# Fitting a nanobody to a DtxR family repressor

A leucine lies on a helix of this iron (metal) dependent repressor of the DtxR family, its oily side chain set among both nonpolar and charged neighbours. Here a nanobody (VHH) is varied against the surface around it. All structures and outcomes come from computational prediction, and none has been tested experimentally.

Target sequence: MGMKTAGITASKENYLKTILRLKQEKCVVRAIDIATEMNLSRPSVSTALRVLAQEDYIRLDDNRYIDFTPQGLAAALKVQERYDTLYAFLLSLGVSEAVAALDAGRMEHAISDESFSRFKELVAV

Starting nanobody: QVQLVESGGGLVQPGGSLRLSCAASGFISGYASMNWVRQPPGKGLEWVSAIYWLVDITYYADSVEGRFTIIRDNDKKMVYLQMTSLKTEDTAVYYCARVEADEIPTNPSVLHPEGQGTQVTVSS

In silico complex, binder last:
Amino acid sequence: MGMKTAGITASKENYLKTILRLKQEKCVVRAIDIATEMNLSRPSVSTALRVLAQEDYIRLDDNRYIDFTPQGLAAALKVQERYDTLYAFLLSLGVSEAVAALDAGRMEHAISDESFSRFKELVAV
Amino acid sequence: QVQLVESGGGLVQPGGSLRLSCAASGFISGYASMNWVRQPPGKGLEWVSAIYWLVDITYYADSVEGRFTIIRDNDKKMVYLQMTSLKTEDTAVYYCARVEADEIPTNPSVLHPEGQGTQVTVSS
Repeated sequence: MGMKTAGITASKENYLKTILRLKQEKCVVRAIDIATEMNLSRPSVSTALRVLAQEDYIRLDDNRYIDFTPQGLAAALKVQERYDTLYAFLLSLGVSEAVAALDAGRMEHAISDESFSRFKELVAV
Repeated sequence: QVQLVESGGGLVQPGGSLRLSCAASGFISGYASMNWVRQPPGKGLEWVSAIYWLVDITYYADSVEGRFTIIRDNDKKMVYLQMTSLKTEDTAVYYCARVEADEIPTNPSVLHPEGQGTQVTVSS
């Protein structure tokens, strides 16, 4: 039994989380913004965005601006909440900020819903 | 716990306008969405509109897009639904509902209105 069911991959989750963060900072988000943020080539980003659009996580408007579908936003918020919770938990254990950020970023893709719900209970206290 | 109280409903003629209010008490997470949901006579719940605090993103059901506007006031903990060009098909009890961040609000299984709702009746 894997920690991750069929569906969205860690790579796709990273794209969605990056789009979410950029939309908090900018009025509009384009492929070049994502390529810069993730330090990836424009062609690689364009390919990934096309896949995300085909799978109904995002839409590209006539100006090539990126918007979330409801499904895509839910997926982005899910991984963002996992990151924030795991990061806060690691800090509470005395892990340094830099290490907590790296570890939370790895863990956010691997943790099951059941396990994550327990982490939420610990951090909420 | 969060309690949600709906108001602003009434009787209007087709083509009319109404503004519904949803007053929230208690904690509202920035990750959750606030939603308007309606129940037409003799039918199940239909999702109408969502607004997210975190990124100020809004969504609308196809049947209301262009006619309804969802609005939030974080300071007053209020969510509004501005309805225009009302049709008889819009007749329903309207509820507001909080949906967790990892849920898709358009999915009927996640819509759990808790308030009494507010009646909107559109008829000649």

Numbering is sequential along each chain and follows no antibody scheme. Each variant is built on the working design, the best so far, which at first is the starting nanobody.

## Design 1

Problem: How does the nanobody fare with V55→Y in its second binding loop, CDR2, and Y59→I just beyond?

Solution: It scores below the working design. Beforehand, binder V55 rests against target Q24, while Y59 lies over target F68, T69, P70 and L73 and hydrogen-bonds to the backbone of F68 and T69. The variant cannot be placed reliably, and neither swap can be blamed alone.

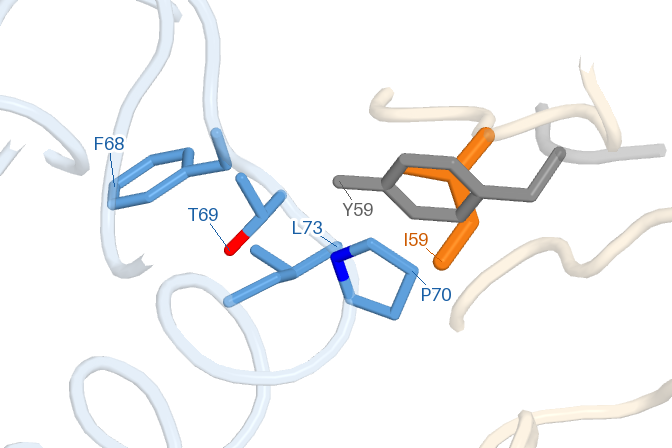
Binder Y59→I beside target F68, T69, P70 and L73, with the old side chain gray, the new one orange and target residues blue. In every panel, a dashed line is a polar contact in that particular model; the discussion ignores those that don't recur across predictions.

## Design 2

Problem: What does Y52→H do in the binder's CDR2?

Solution: This swap is expected to hurt badly. Y52 presses against target L73 and L77, and with histidine no dependable complex emerges. A smaller, more polar ring probably covers these leucines less well.

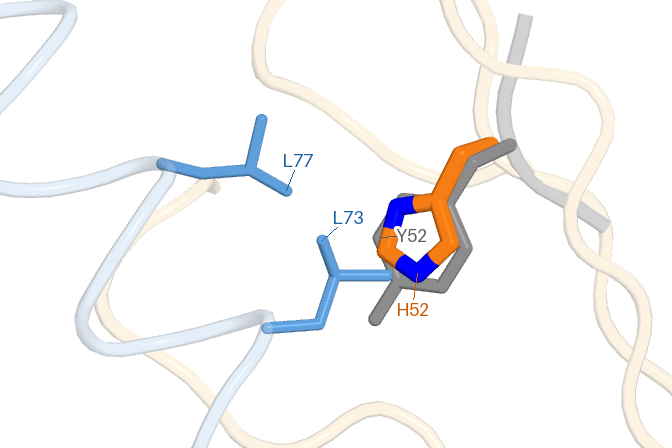
Binder Y52→H with target L73 and L77.

## Design 3

Problem: What follows from Y31→M in the binder's CDR1?

Solution: The design scores far below the working design. Y31 leans on target Q80 and hydrogen-bonds to target D84. Methionine has neither ring nor hydroxyl, which may explain why the nanobody's position becomes uncertain.

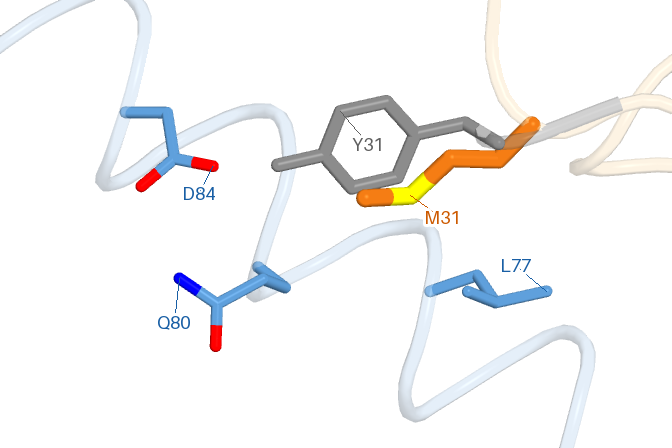
Binder Y31→M near target L77, Q80 and D84.

## Design 4

Problem: How do binder Y31→N and, in CDR2, L54→G perform together?

Solution: They are expected to hurt greatly. The tyrosine that meets target Q80 and D84 is gone, as is the leucine against target Q24, and no clear arrangement replaces the old one. Shorter side chains may fail to reach, though their separate effects are unknown.

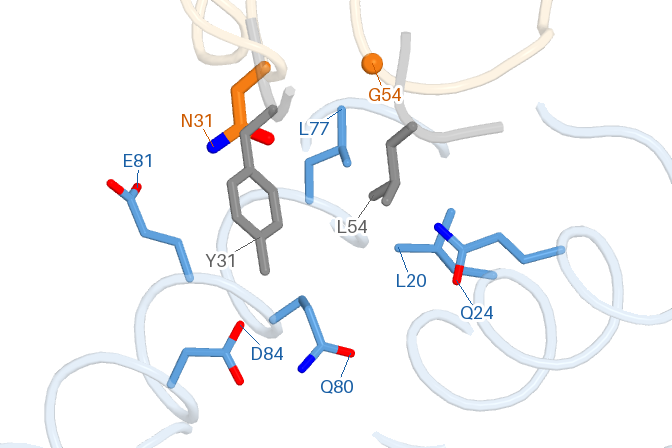
Binder Y31→N and L54→G among target L20, Q24, L77, Q80, E81 and D84.

## Design 5

Problem: Where does binder Y31→A stand?

Solution: Alanine scores far below the working design and leaves the docking unresolved. Its methyl group presumably cannot replace the ring against target Q80, and it offers no hydrogen bond to D84.

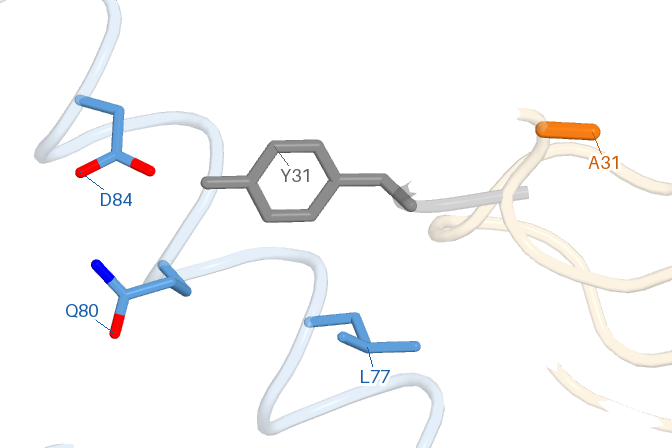
Binder Y31→A, laid onto the earlier design's pose, with target L77, Q80 and D84.

## Design 6

Problem: What happens when binder Y52→T accompanies I104→L in CDR3?

Solution: The pair scores far below the working design. Y52 normally covers target L73 and L77, and I104 meets target P70 and Q71; the new contacts cannot be trusted. Given design 2, losing Y52 could be enough, so the leucine's own effect stays open.

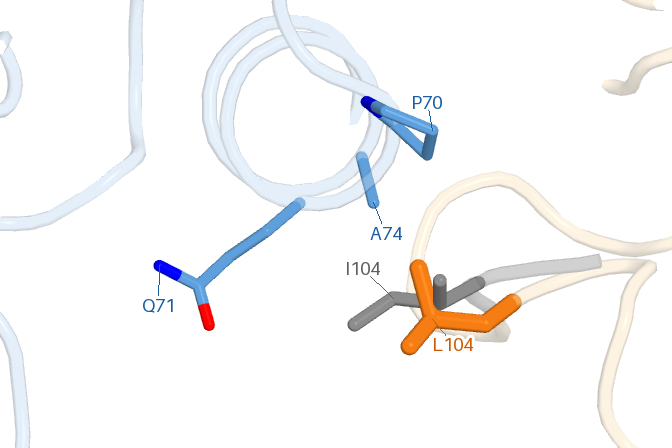
Binder I104→L next to target P70, Q71 and A74.

## Design 7

Problem: What comes of the polar binder swaps L54→N and Y59→S?

Solution: Together they are expected to hurt. They remove the leucine beside target Q24 and the ring over target F68, T69, P70 and L73. Lost nonpolar surface is a plausible cause, but there is no reliable placement to confirm it.

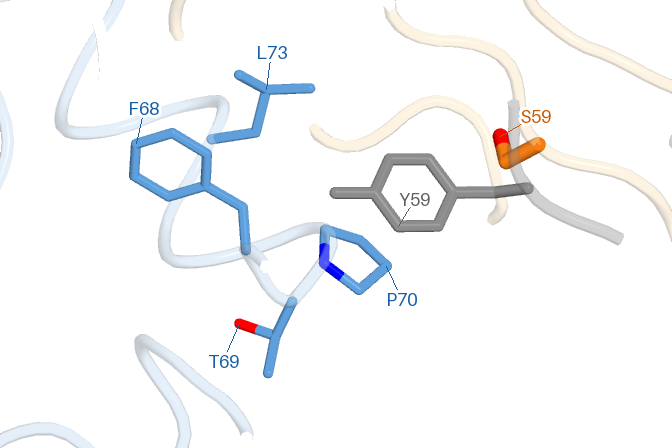
Binder Y59→S with target F68, T69, P70 and L73.

## Design 8

Problem: How does the binder respond to a larger ring, Y31→W?

Solution: Tryptophan scores far below tyrosine, with no convincing fit to the target. Aromatic character alone appears insufficient: the spot by target Q80 and D84 probably suits tyrosine's particular shape and hydroxyl position.

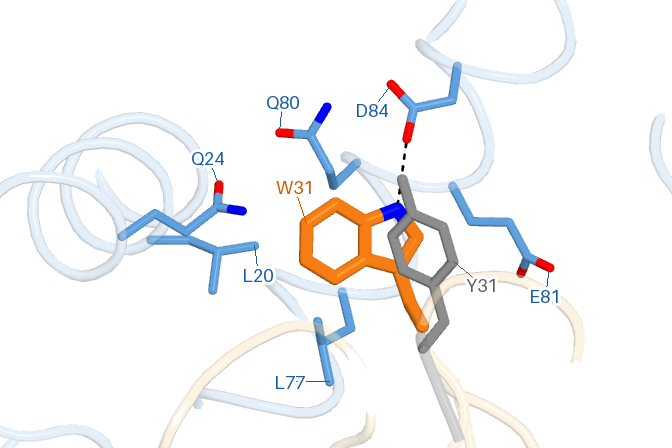
Binder Y31→W amid target L20, Q24, L77, Q80, E81 and D84.

## Design 9

Problem: What results from binder Y59→E combined with D102→G in CDR3?

Solution: This design scores above the working design, and both swaps are carried forward. E59 only grazes target P70, giving up the tyrosine's packing and hydrogen bonds. Where D102 lay against target K78, G102 forms a backbone-to-backbone hydrogen bond with target A74. Elsewhere, binder E100 gains a salt bridge to target K120, and binder V55 leaves target Q24.

Having no side chain, glycine may let the loop approach the helix more closely, but neither swap is tested alone to earn the credit.

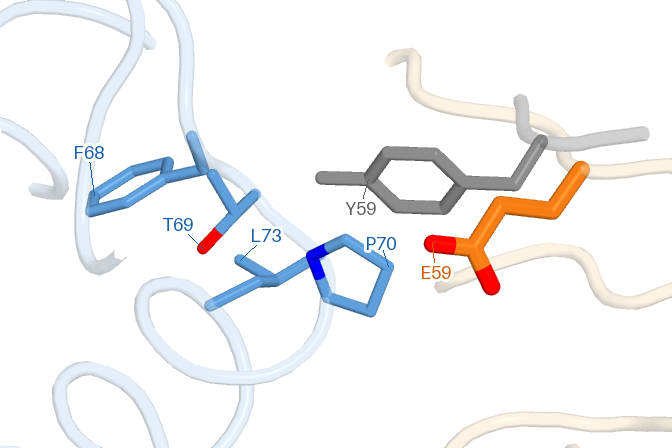
Binder Y59→E alongside target F68, T69, P70 and L73.

## Design 10

Problem: On this new working design, what does A101→F do in CDR3?

Solution: It is expected to hurt severely. Binder A101 tucks against target L77, whereas the phenylalanine variant finds no trustworthy position. A space that suits a methyl group may be too tight for a ring.

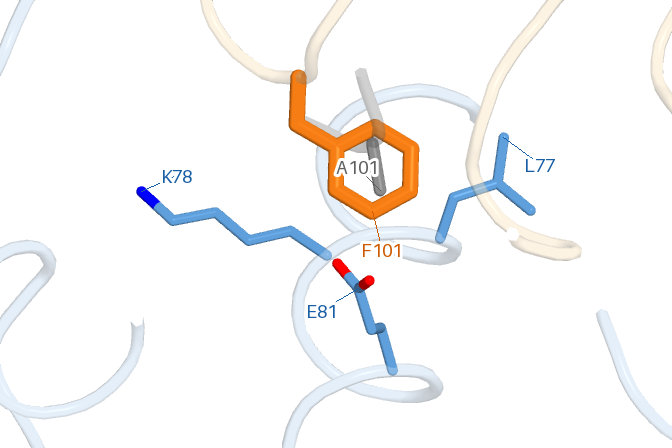
Binder A101→F, overlaid on the earlier design's pose, with target L77, K78 and E81.

## Design 11

Problem: How does the binder fare with L54→S plus E103→M in CDR3?

Solution: It scores far below the working design. There, L54 touches target Q24 and L77, while E103 merely brushes target A74. Losing the leucine's packing seems the likelier cause, although the swaps come together and the resulting complex is uncertain.

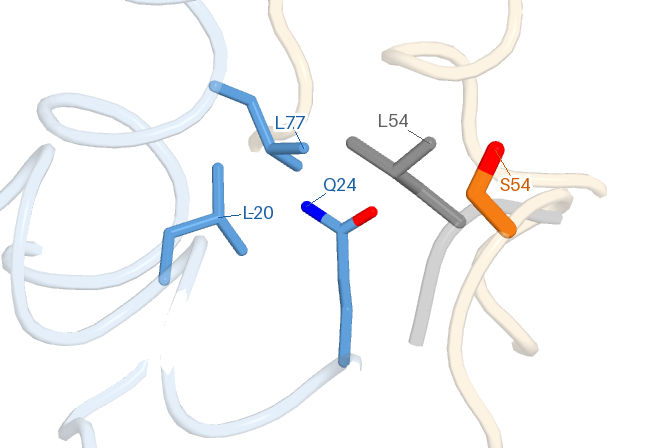
Binder L54→S, superimposed on the earlier design's pose, with target L20, Q24 and L77.

## Design 12

Problem: What is the effect of G30→R in the binder's CDR1?

Solution: The swap is expected to help, and it joins the working design. G30 has no lasting contact with the target, but R30 forms a salt bridge with target D84. Pairing a long, positive side chain with this acid apparently outweighs losing the bridge between binder E100 and target K120.

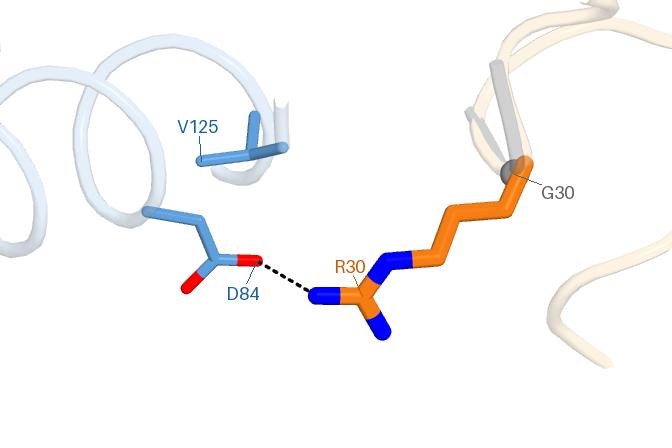
Binder G30→R with target D84 and V125.

## Design 13

Problem: How does binder L54→P compare?

Solution: Proline scores below the working design. L54 by now spans target L20, Q24 and L77, whereas P54 keeps only Q24. The bridge from binder E100 to target K120 returns, but seemingly cannot make up for the lost hydrophobic packing.

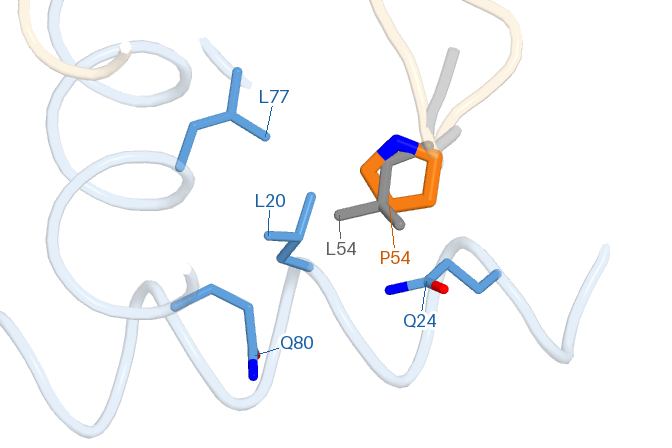
Binder L54→P near target L20, Q24, L77 and Q80.

## Design 14

Problem: What does A101→W bring to the binder's CDR3?

Solution: It is expected to hurt greatly. W101 trades alanine's contact with target L77 for target K78, E81, D113 and K120. Meanwhile, binder G102 loses its hydrogen bond to target A74, and binder I104 leaves target P70. The bulk probably pushes the loop out of place, which also fits design 10.

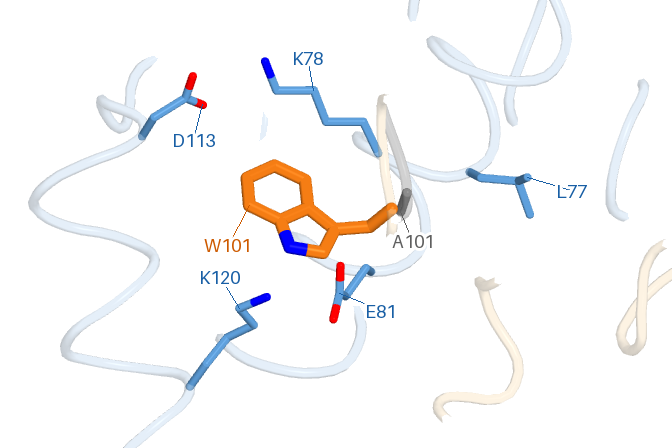
Binder A101→W among target L77, K78, E81, D113 and K120.

## Design 15

Problem: With R30 next door, what does binder Y31→G do?

Solution: The variant scores far below the working design. Y31 nestles against target Q80, E81 and D84 and hydrogen-bonds to D84; with glycine, the nanobody has no well-defined placement. The neighbouring arginine apparently cannot stand in for the tyrosine.

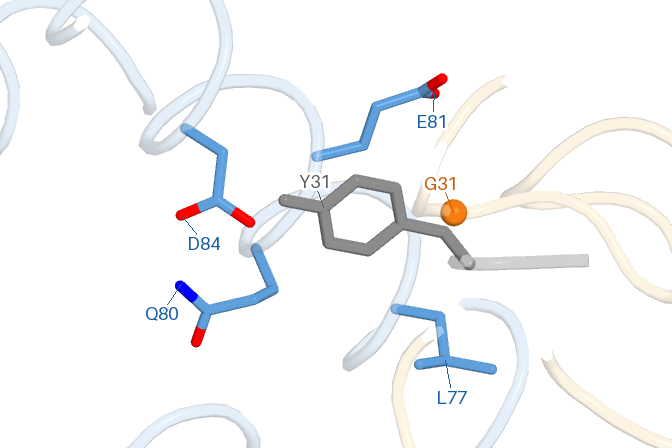
Binder Y31→G with target L77, Q80, E81 and D84.

## What this target wants

The best overall is design 12, which carries G30→R, Y59→E and D102→G. It scores far above the start, and its interface is predicted with confidence.

Final nanobody: QVQLVESGGGLVQPGGSLRLSCAASGFISRYASMNWVRQPPGKGLEWVSAIYWLVDITEYADSVEGRFTIIRDNDKKMVYLQMTSLKTEDTAVYYCARVEAGEIPTNPSVLHPEGQGTQVTVSS

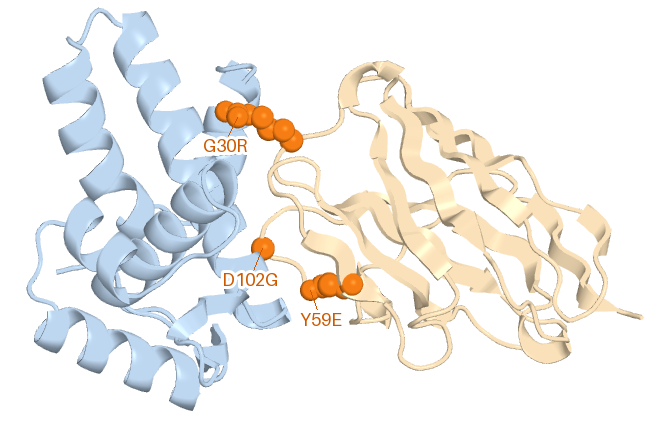
The whole final complex, with the target pale blue, the binder pale orange and side chains that differ from the start as orange spheres.

The predictions favor hydrophobic cover for the target's leucines. Binder Y52 lies across target L73 and L77, binder I57 adds to L73, and binder L54 reaches L20, Q24 and L77. Binder V55 again meets target Q24, along with L20, and binder I104 rests on target P70 and Q71, though no single swap tests positions 55, 57 or 104.

At the acidic end of the site, they favor tyrosine at binder position 31 and arginine at 30, both engaging target D84, with binder S29 hydrogen-bonding to target E81. Where CDR3 meets the helix, they favor small residues: alanine at 101 and, at least alongside E59, glycine at 102. In that pairing, the binder can do without Y59.

The swaps to avoid, as modelled, are those that replace binder Y31 or Y52, shorten L54, or put a large ring at position 101.